The target is the acyl-CoA thioester hydrolase YbgC from Spirochaetota.

Target sequence: MHIFPVRVYYSDTDCGGIVYHARYLDFAEHARTELLREIAQRHRFDGNQSAMLNLSKTGFVVKSITIDYRKPAKLDDLLEVRTTVTSMKRFSMTLTQQVFKDEDLIADLLVKVAAIHLDTLKPQPLGDDLQKAFLGG

Starting nanobody, numbered sequentially along the chain: QVQLQESGGGLVQPGGSLRLSCAASGSSISDYLAGWYRQAPGKQREPVAISLEYSPPLYAEPVKGRFTISRDNAQNKVYLQMNSLKPEDTAVYYCWLWDWDTGKESWGQGTQVTVSS

Co-folded model of the target and the binder:
């Protein structure tokens, strides 16, 4: 499970001081980006030589997002985006991303993504090494 | 089995514009990653643009800022708006679909784009 902290700022709220619903998608996207950064750093440090794990040349694209809004969040709240890989297929994976304030579930996301090789713009299979990197991260 | 048919190619002067269309049948394009590739004479087929339903499109460097990919899921079509065309853009342009679940690719027959004075 990966955890990404998010502070709610003025630009994240509506006129009522509650986080505008679309901002949760950005919080989740930032969490996925930080997860990728962490995996890329670990891969370089551990000396993993898998050709399939070239994250500097890999883009992750969203196929779909389902989001359920459970409770409002407010200006200056400190949130956590908790990311877990819940399903993996050859060319795609499903992430559960849950936004918490302390122990309160604020929003719950189911995100389906695929990897694209940025030089060829073709989908890249999620081979065993890449799957282990995401599950280990 | 999905079938793809490109249209909208032709002869255009440098600096001109064309809009390519790709009509899909046999399946909904909403289930696919969609894109355009091109092949110039004597060269390998190369990527041009990929349409992502819920993310910004991806473009090859030579076409960034000049080409715009779009899709219409209701009409089952993919489009490529090509502006500021250059002679280097002369190629056969192919519509491409990729199945998210199986990884199967489908290709159109291509449409010729010629940029010449």
């Amino acid at each position: 499970m990966h955890i990404f902290p998010v502070r709610v700022y003025y630009s994240d709220t509506d006129c009522g001081g509650i986080v505008y619903h679309a901002r949760y998608l950005d919080f989740a996207e930032h969490a996925r980006t930080e997860l990728l950064r962490e995996i890329a750093q670990r891969h370089r440090f551990d000396g993993n030589q898998s050709a399939m794990l070239n994250l500097s040349k890999t883009g992750f694209v969203v196929k779909s997002i389902t989001i359920d809004y459970r409770k409002p969040a407010k200006l200056d709240d400190l949130l956590e985006v908790r990311t877990t890989v819940t399903s993996m297929k050859r060319f795609s994976m499903t992430l559960t991303q849950q936004v918490f304030k302390d122990e309160d579930l604020i929003a719950d996301l189911l995100v389906k993504v695929a990897a694209i090789h940025l030089d060829t713009l073709k989908p890249q299979p999620l081979g065993d090494d890449l799957q282990k990197a995401f599950l280990g991260g | 089995q999905v079938q793809l048919q490109e249209s909208g190619g032709g002869l255009v002067q440098p600096g001109g514009s064309l809009r390519l269309s790709c009509a899909a049948s046999g399946s909904s394009i909403s289930d696919y990653l969609a894109g355009w590739y091109r092949q110039a004479p004597g060269k390998q087929r190369e990527p041009v643009a990929i349409s992502l339903e819920y993310s910004p499109p991806l473009y090859a460097e030579p076409v960034k800022g000049r080409f715009t990919i779009s899709r219409d899921n209701a009409q089952n079509k993919v489009y490529l708006q090509m502006n500021s065309l250059k002679p280097e853009d002369t190629a056969v342009y192919y519509c491409w679909l990729w199945d998210w679940d199986t990884g199967k690719e489908s290709w159109g027959q291509g449409t010729q784009v010629t940029v010449s004075s």

All structures here are computed rather than measured, so every effect on binding should be read as a prediction.

## Design 1: L58M

Leu58, in the binder's CDR2, rests against target Leu121. With methionine in its place, the modelled interface improves, and this becomes the best design so far. Met58 keeps Leu121 and also reaches target Ile116, suggesting that a longer, flexible side chain covers this hydrophobic patch more fully.

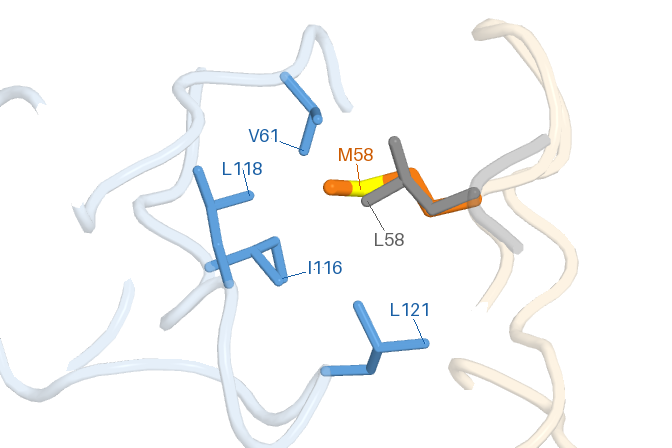
L58M beside target Ile116, Leu118 and Leu121, with the old side chain gray, the new one orange and target residues blue. The close-ups each come from a single predicted structure, whose polar contacts are dashed; the text counts only contacts that most of the models share.

## Design 2: W98F

The binder's CDR3 residue Trp98 lies against target Phe91 and Pro123. Substituting phenylalanine leaves the score essentially unchanged, and tryptophan stays. Phe98 meets the same partners, so a smaller aromatic ring appears sufficient.

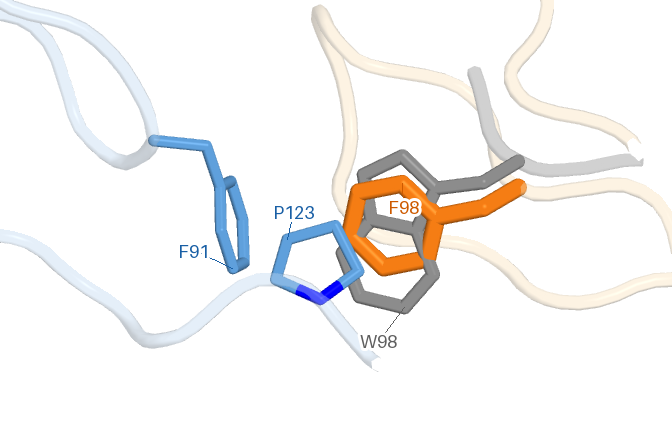
W98F with target Phe91 and Pro123.

## Design 3: L33V+I50D

Binder Leu33 in CDR1 contacts target Pro123, while Ile50 in CDR2 contacts target Ile116 and Leu121. The double mutant is far inferior by the score and is discarded. It cannot be placed reliably on the target, so its contacts are unknown. Burying aspartate against hydrophobic residues is a plausible cost, although Val33 may contribute.

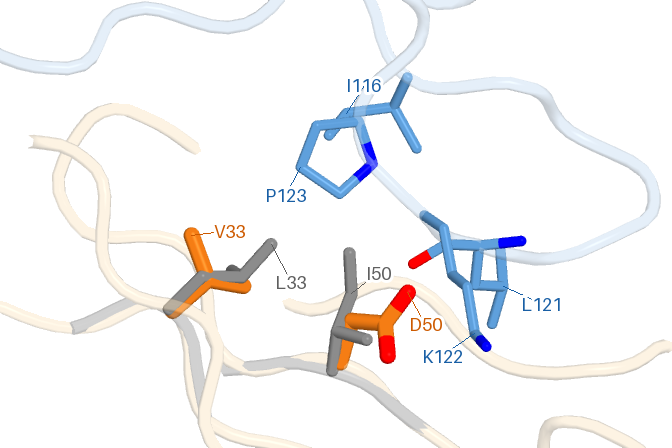
L33V+I50D laid onto the earlier design's pose, with target Ile116, Leu121, Lys122 and Pro123.

## Design 4: Y54H+G103E

Tyr54 in CDR2 only grazes target Val62, Lys63 and Ser64, and Gly103 in CDR3 has marginal contact with target Phe91. The modelled interface improves, and both mutations are carried forward.

His54 hydrogen-bonds to the backbone of target Lys63. Glu103 lies against target Lys89 and Phe91 and hydrogen-bonds to the backbone of Arg90, Phe91 and Ser92, as well as the Ser92 side chain. A carboxylate is well suited to a loop's backbone amides, which may explain the gain, but neither mutation is tested alone.

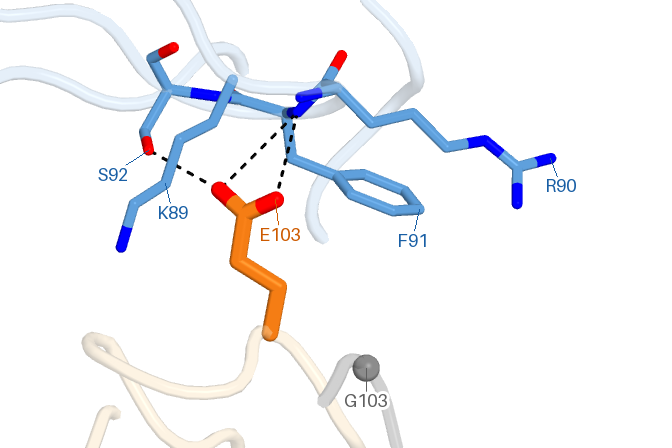
G103E with target Lys89, Arg90, Phe91 and Ser92.

## Design 5: Y32V+M58L+W98Y

Binder Tyr32 in CDR1 has no stable partner, Met58 touches target Leu121, and Trp98 touches target Phe91 and Pro123. Changing all three makes the modelled interface deteriorate, and none is kept. Leu58 still meets Leu121 and Val32 remains unengaged, but Tyr98 lacks the Phe91 contact. That loss, or the reversal of the earlier gain at position 58, could be responsible.

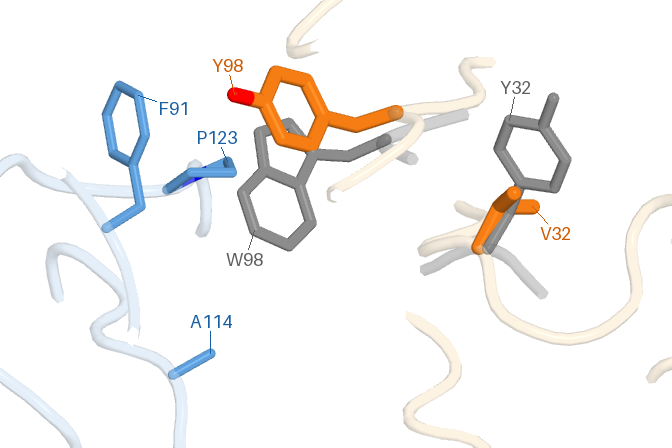
Y32V+W98Y with target Phe91, Ala114 and Pro123.

## Design 6: D31A+Y32P+L52G

In CDR1, Asp31 brushes target Lys63 and Tyr32 makes no lasting contact; in CDR2, Leu52 rests on target Val61. The result is inferior by the score and is dropped. None of the new residues engages the target steadily. Although binder Ser55 now reaches Val61, it probably cannot replace leucine's hydrophobic surface, and proline may also distort CDR1.

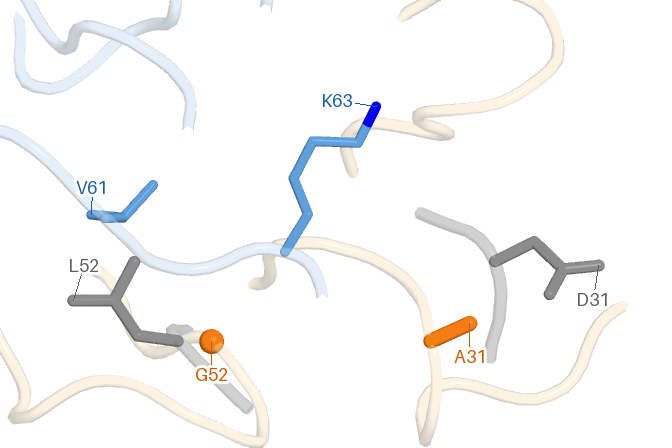
D31A+L52G with target Val61 and Lys63.

## Design 7: D31N+E53G

These mutations remove two binder charges: Asp31, at the edge of target Lys63, and CDR2 Glu53, which has no regular partner. The modelled interface holds level, so the best design so far stands. Asn31 hydrogen-bonds to Lys63, perhaps only offsetting the lost attraction between opposite charges.

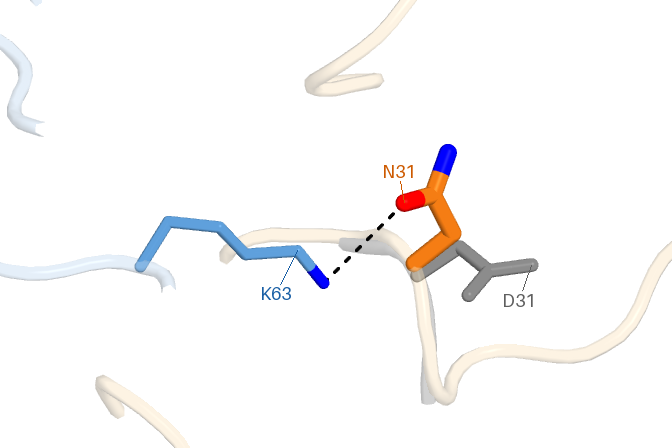
D31N with target Lys63.

## Design 8: I50F

Binder Ile50, which sits against target Leu121, becomes phenylalanine. The modelled interface deteriorates sharply, and isoleucine is retained. No dependable binding arrangement emerges. Since both residues are hydrophobic, the ring's size or shape is the likely obstacle.

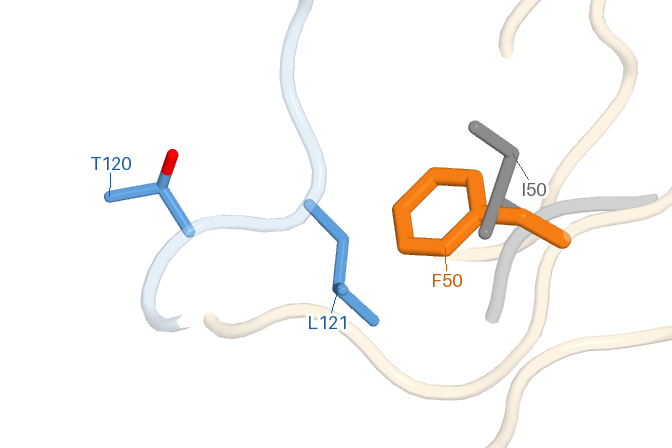
I50F with target Thr120 and Leu121.

## Design 9: A34V

Ala34 in CDR1 makes no persistent contact with the target. Valine proves equivalent by the score and is not adopted. It also stays out of the interface, and the contacts gained and lost elsewhere apparently balance.

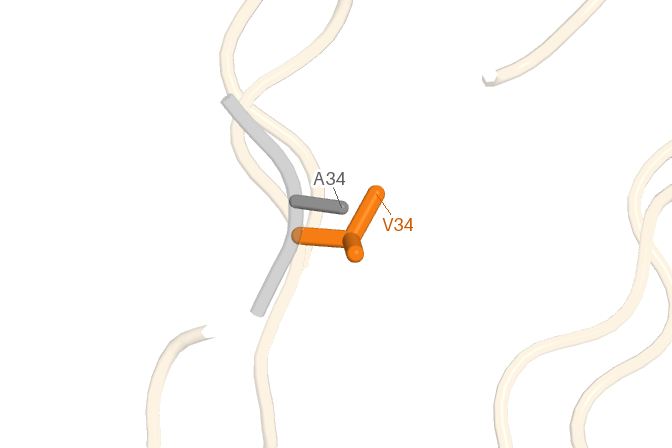
A34V, with no target residue close enough to be drawn.

## Design 10: E53Y+Y59F

Within CDR2, Glu53 lacks a steady partner and Tyr59 skims target Leu121. The pair makes no appreciable difference to the score and is set aside. Tyr53 now leans on target Lys63, Phe59 remains peripheral, and binder Trp100 adds contacts with target Lys89, Ser92 and Lys112. The contacts do not explain why no benefit follows.

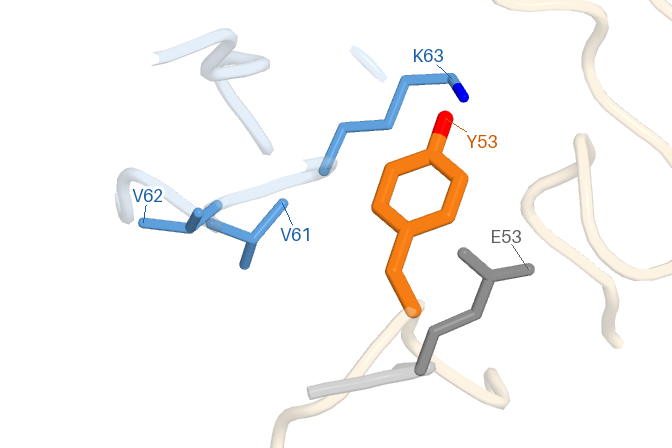
E53Y with target Val61, Val62 and Lys63.

## Design 11: D31K+L33F

Both mutations lie in CDR1, where Asp31 lightly touches target Lys63 and Leu33 meets target Pro123. By the score this design is greatly inferior, and it is abandoned. Phe33 contacts target Val61 and Ala114 instead, and the binder's framework Tyr37 loses a hydrogen bond to the backbone of target Leu121. The larger ring may shift how the binder sits, while Lys31, still near Lys63, may add repulsion.

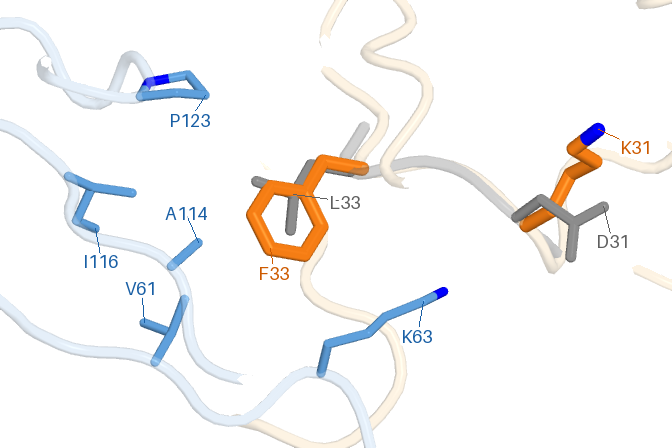
D31K+L33F with target Val61, Lys63, Ala114 and Pro123.

## Design 12: D31N+D99N+E105I

Three acidic binder residues become neutral. Asp31 grazes target Lys63; in CDR3, Asp99 has no stable contact and Glu105 forms a salt bridge with target Lys122. The modelled interface improves greatly, making this the best design so far.

Asn31 remains marginal, Asn99 stays unengaged, and Ile105 only brushes Lys122. Elsewhere, binder Met58 gains target Leu118 and binder Trp100 gains target Lys112, while some other contacts disappear. These changes do not readily explain so large a gain. Because D31N brings no benefit alongside E53G in design 7, the CDR3 mutations are the likelier cause, perhaps by easing repulsion within an acidic loop.

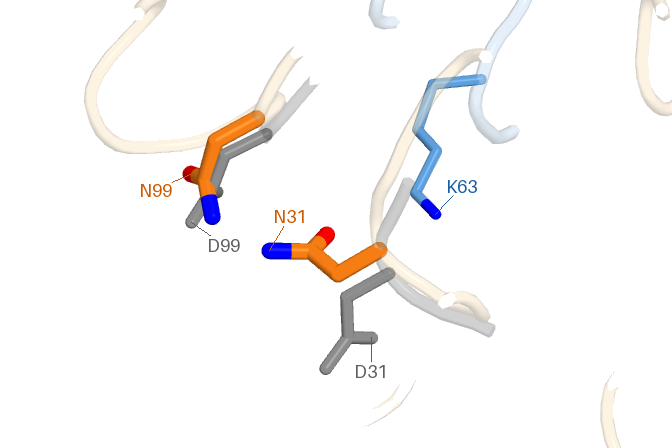
D31N+D99N with target Lys63.

## Design 13: H54Y

Binder His54, hydrogen-bonded to the backbone of target Lys63, reverts to tyrosine. The score hardly moves, and histidine stays. Tyr54 makes only glancing contact with target Val62 and Lys63. The hydrogen bond thus seems dispensable here, pointing indirectly to Glu103 as the main contributor in design 4.

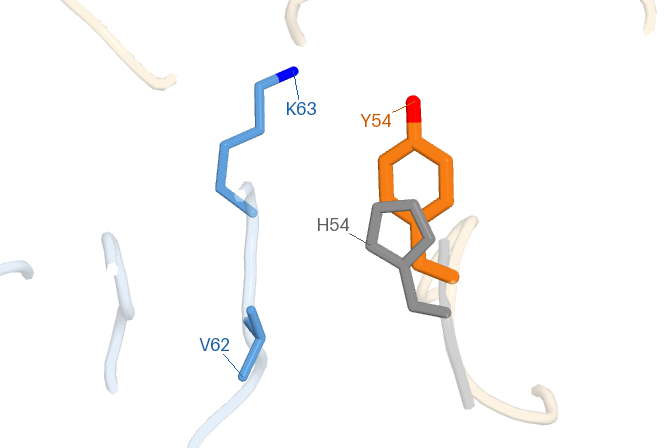
H54Y with target Val62 and Lys63.

## Design 14: S30P+Y59R+W100G

Ser30 in CDR1 hydrogen-bonds through its backbone to target Lys63, and binder Tyr59 skims target Leu121. Trp100 in CDR3 spreads across target Val61, Lys63, Lys112, Val113 and Ala114. With all three replaced, the modelled interface deteriorates severely, and the design is rejected. Gly100 offers only a backbone hydrogen bond to Lys63, Pro30 disengages, and Arg59 stays peripheral. Losing the broad indole surface is probably the largest cost.

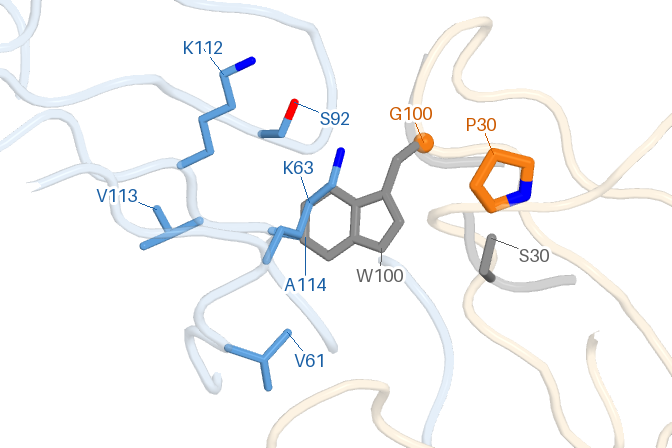
S30P+W100G with target Val61, Lys63, Lys112, Val113 and Ala114.

## Design 15: N31E+L52E+W100Q

Binder Asn31 lies at the fringe of target Lys63, Leu52 touches target Val61, and Trp100 spans the target strands bearing Val61 and Ala114. This combination is far inferior by the score and is not kept. Gln100 contacts only Lys63, Glu52 places a charge against Val61, and binder Met58 loses target Leu118 and Leu121. A backbone hydrogen bond from Glu31 to Lys63 apparently cannot compensate for the poorer hydrophobic coverage.

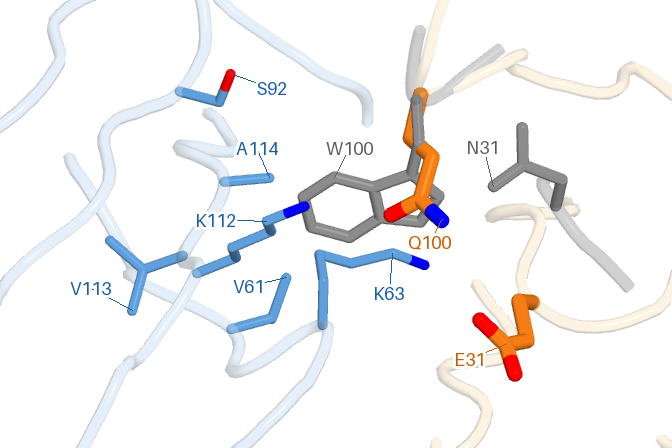
N31E+W100Q with target Val61, Lys63, Lys112, Val113 and Ala114.

## Design 16: L33H+I50A

In the best design so far, binder Leu33 contacts target Val61 and binder Ile50 contacts target Leu121. A large deterioration of the modelled interface follows, so both original residues stay. His33 turns to target Ile116 and Pro123 and hydrogen-bonds to the Leu121 backbone, while Ala50 still touches Leu121. However, binder Trp96 loses Pro123 and binder Trp98 loses target Ala114, suggesting that the hydrophobic centre repacks less favorably.

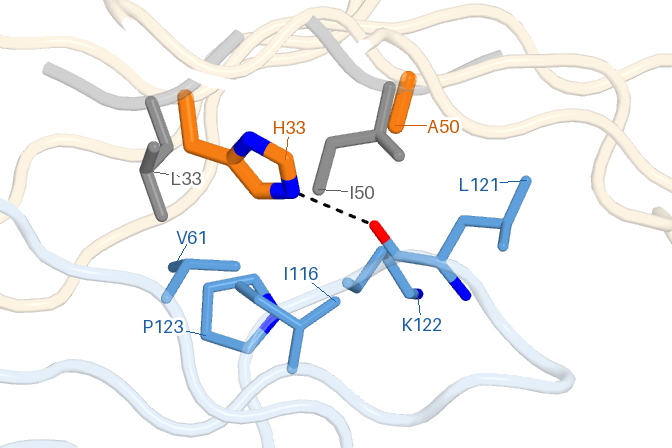
L33H+I50A with target Val61, Ile116, Leu121 and Pro123.

## Design 17: L52M+E103D

Binder Leu52 rests on target Val61, and binder Glu103 grips the target segment from Lys89 to Ser92. Both substitutions are chemically conservative. The design is markedly inferior by the score and is discarded. Met52 keeps Val61, but Asp103 touches only Phe91 and makes none of the hydrogen bonds; binder Asp101 also loses its salt bridge with target Lys112. Aspartate is probably too short to reach the backbone, though a cost from Met52 cannot be excluded.

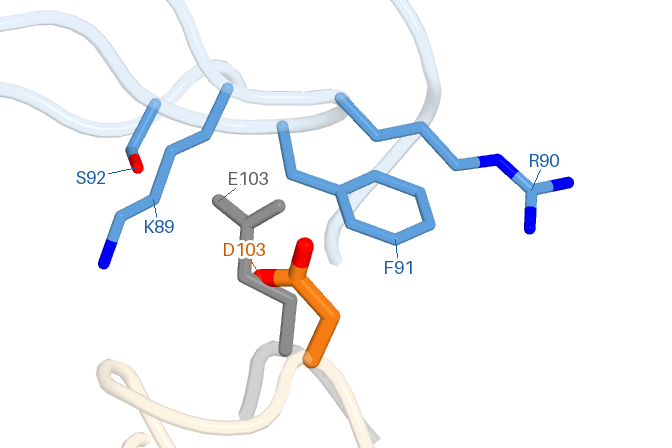
E103D with target Lys89, Arg90, Phe91 and Ser92.

## Design 18: Y59W

Binder Tyr59, in faint contact with target Leu121, becomes tryptophan. The modelled interface is about as good as before, and tyrosine is retained. The larger ring remains just as peripheral, which likely explains the tolerance.

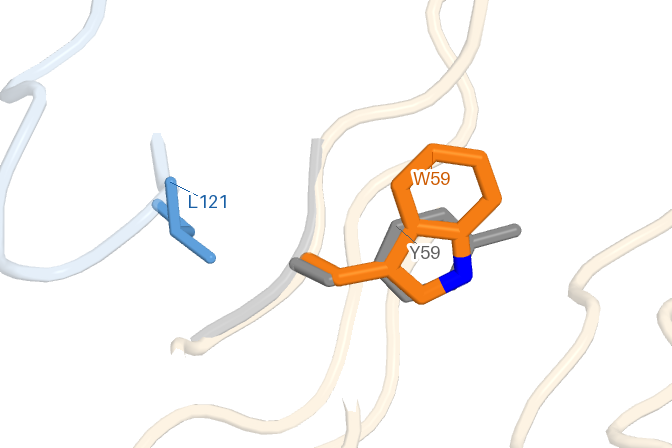
Y59W with target Leu121.

## What the predictions favor

The overall best is design 12, which carries D31N+Y54H+L58M+D99N+G103E+E105I and is far superior to the starting nanobody by the score.

Final sequence: QVQLQESGGGLVQPGGSLRLSCAASGSSISNYLAGWYRQAPGKQREPVAISLEHSPPMYAEPVKGRFTISRDNAQNKVYLQMNSLKPEDTAVYYCWLWNWDTEKISWGQGTQVTVSS

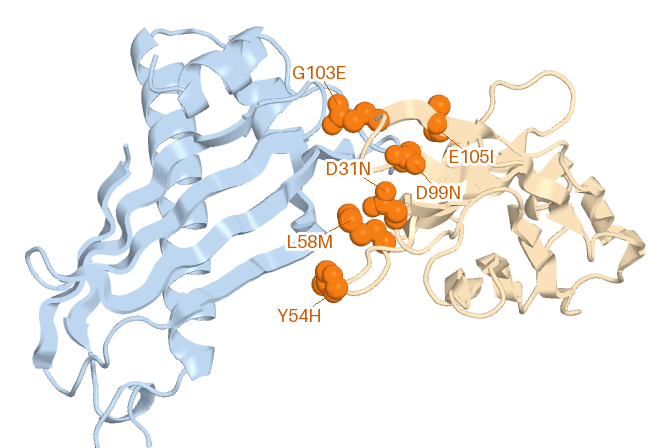
The final complex, with the target pale blue, the binder pale orange and side chains that differ from the start as orange spheres.

The confidently modelled final interface favors a hydrophobic centre of closely matched shape. On the binder, this means leucines at 33 and 52 against target Val61, isoleucine at 50 against target Leu121, and methionine at 58 across target Leu118 and Leu121. Framework Tyr37 and Pro47 hold the target loop around Thr120. CDR3 supplies aromatic surface: Trp96 meets target Lys122 and Pro123, Trp98 meets target Phe91, Ala114 and Pro123, and Trp100 covers the strands. Phenylalanine serves about equally well at 98.

Beside this centre, the predictions favor a glutamate at binder position 103, long enough to reach the backbone of target Arg90 to Ser92, with binder Asp101 paired to target Lys112. Acidic residues are not favored everywhere, despite the target's many lysines: neutral side chains at binder positions 31, 99 and 105 do better as a group, even at the price of a salt bridge. Positions 34, 53, 54 and 59 tolerate some variation.

The clearest thing to avoid is a bulky ring at binder position 50. Evidence from combined mutations also argues against shrinking or charging positions 50 and 52, replacing Leu33, removing the indole at 100, and shortening Glu103.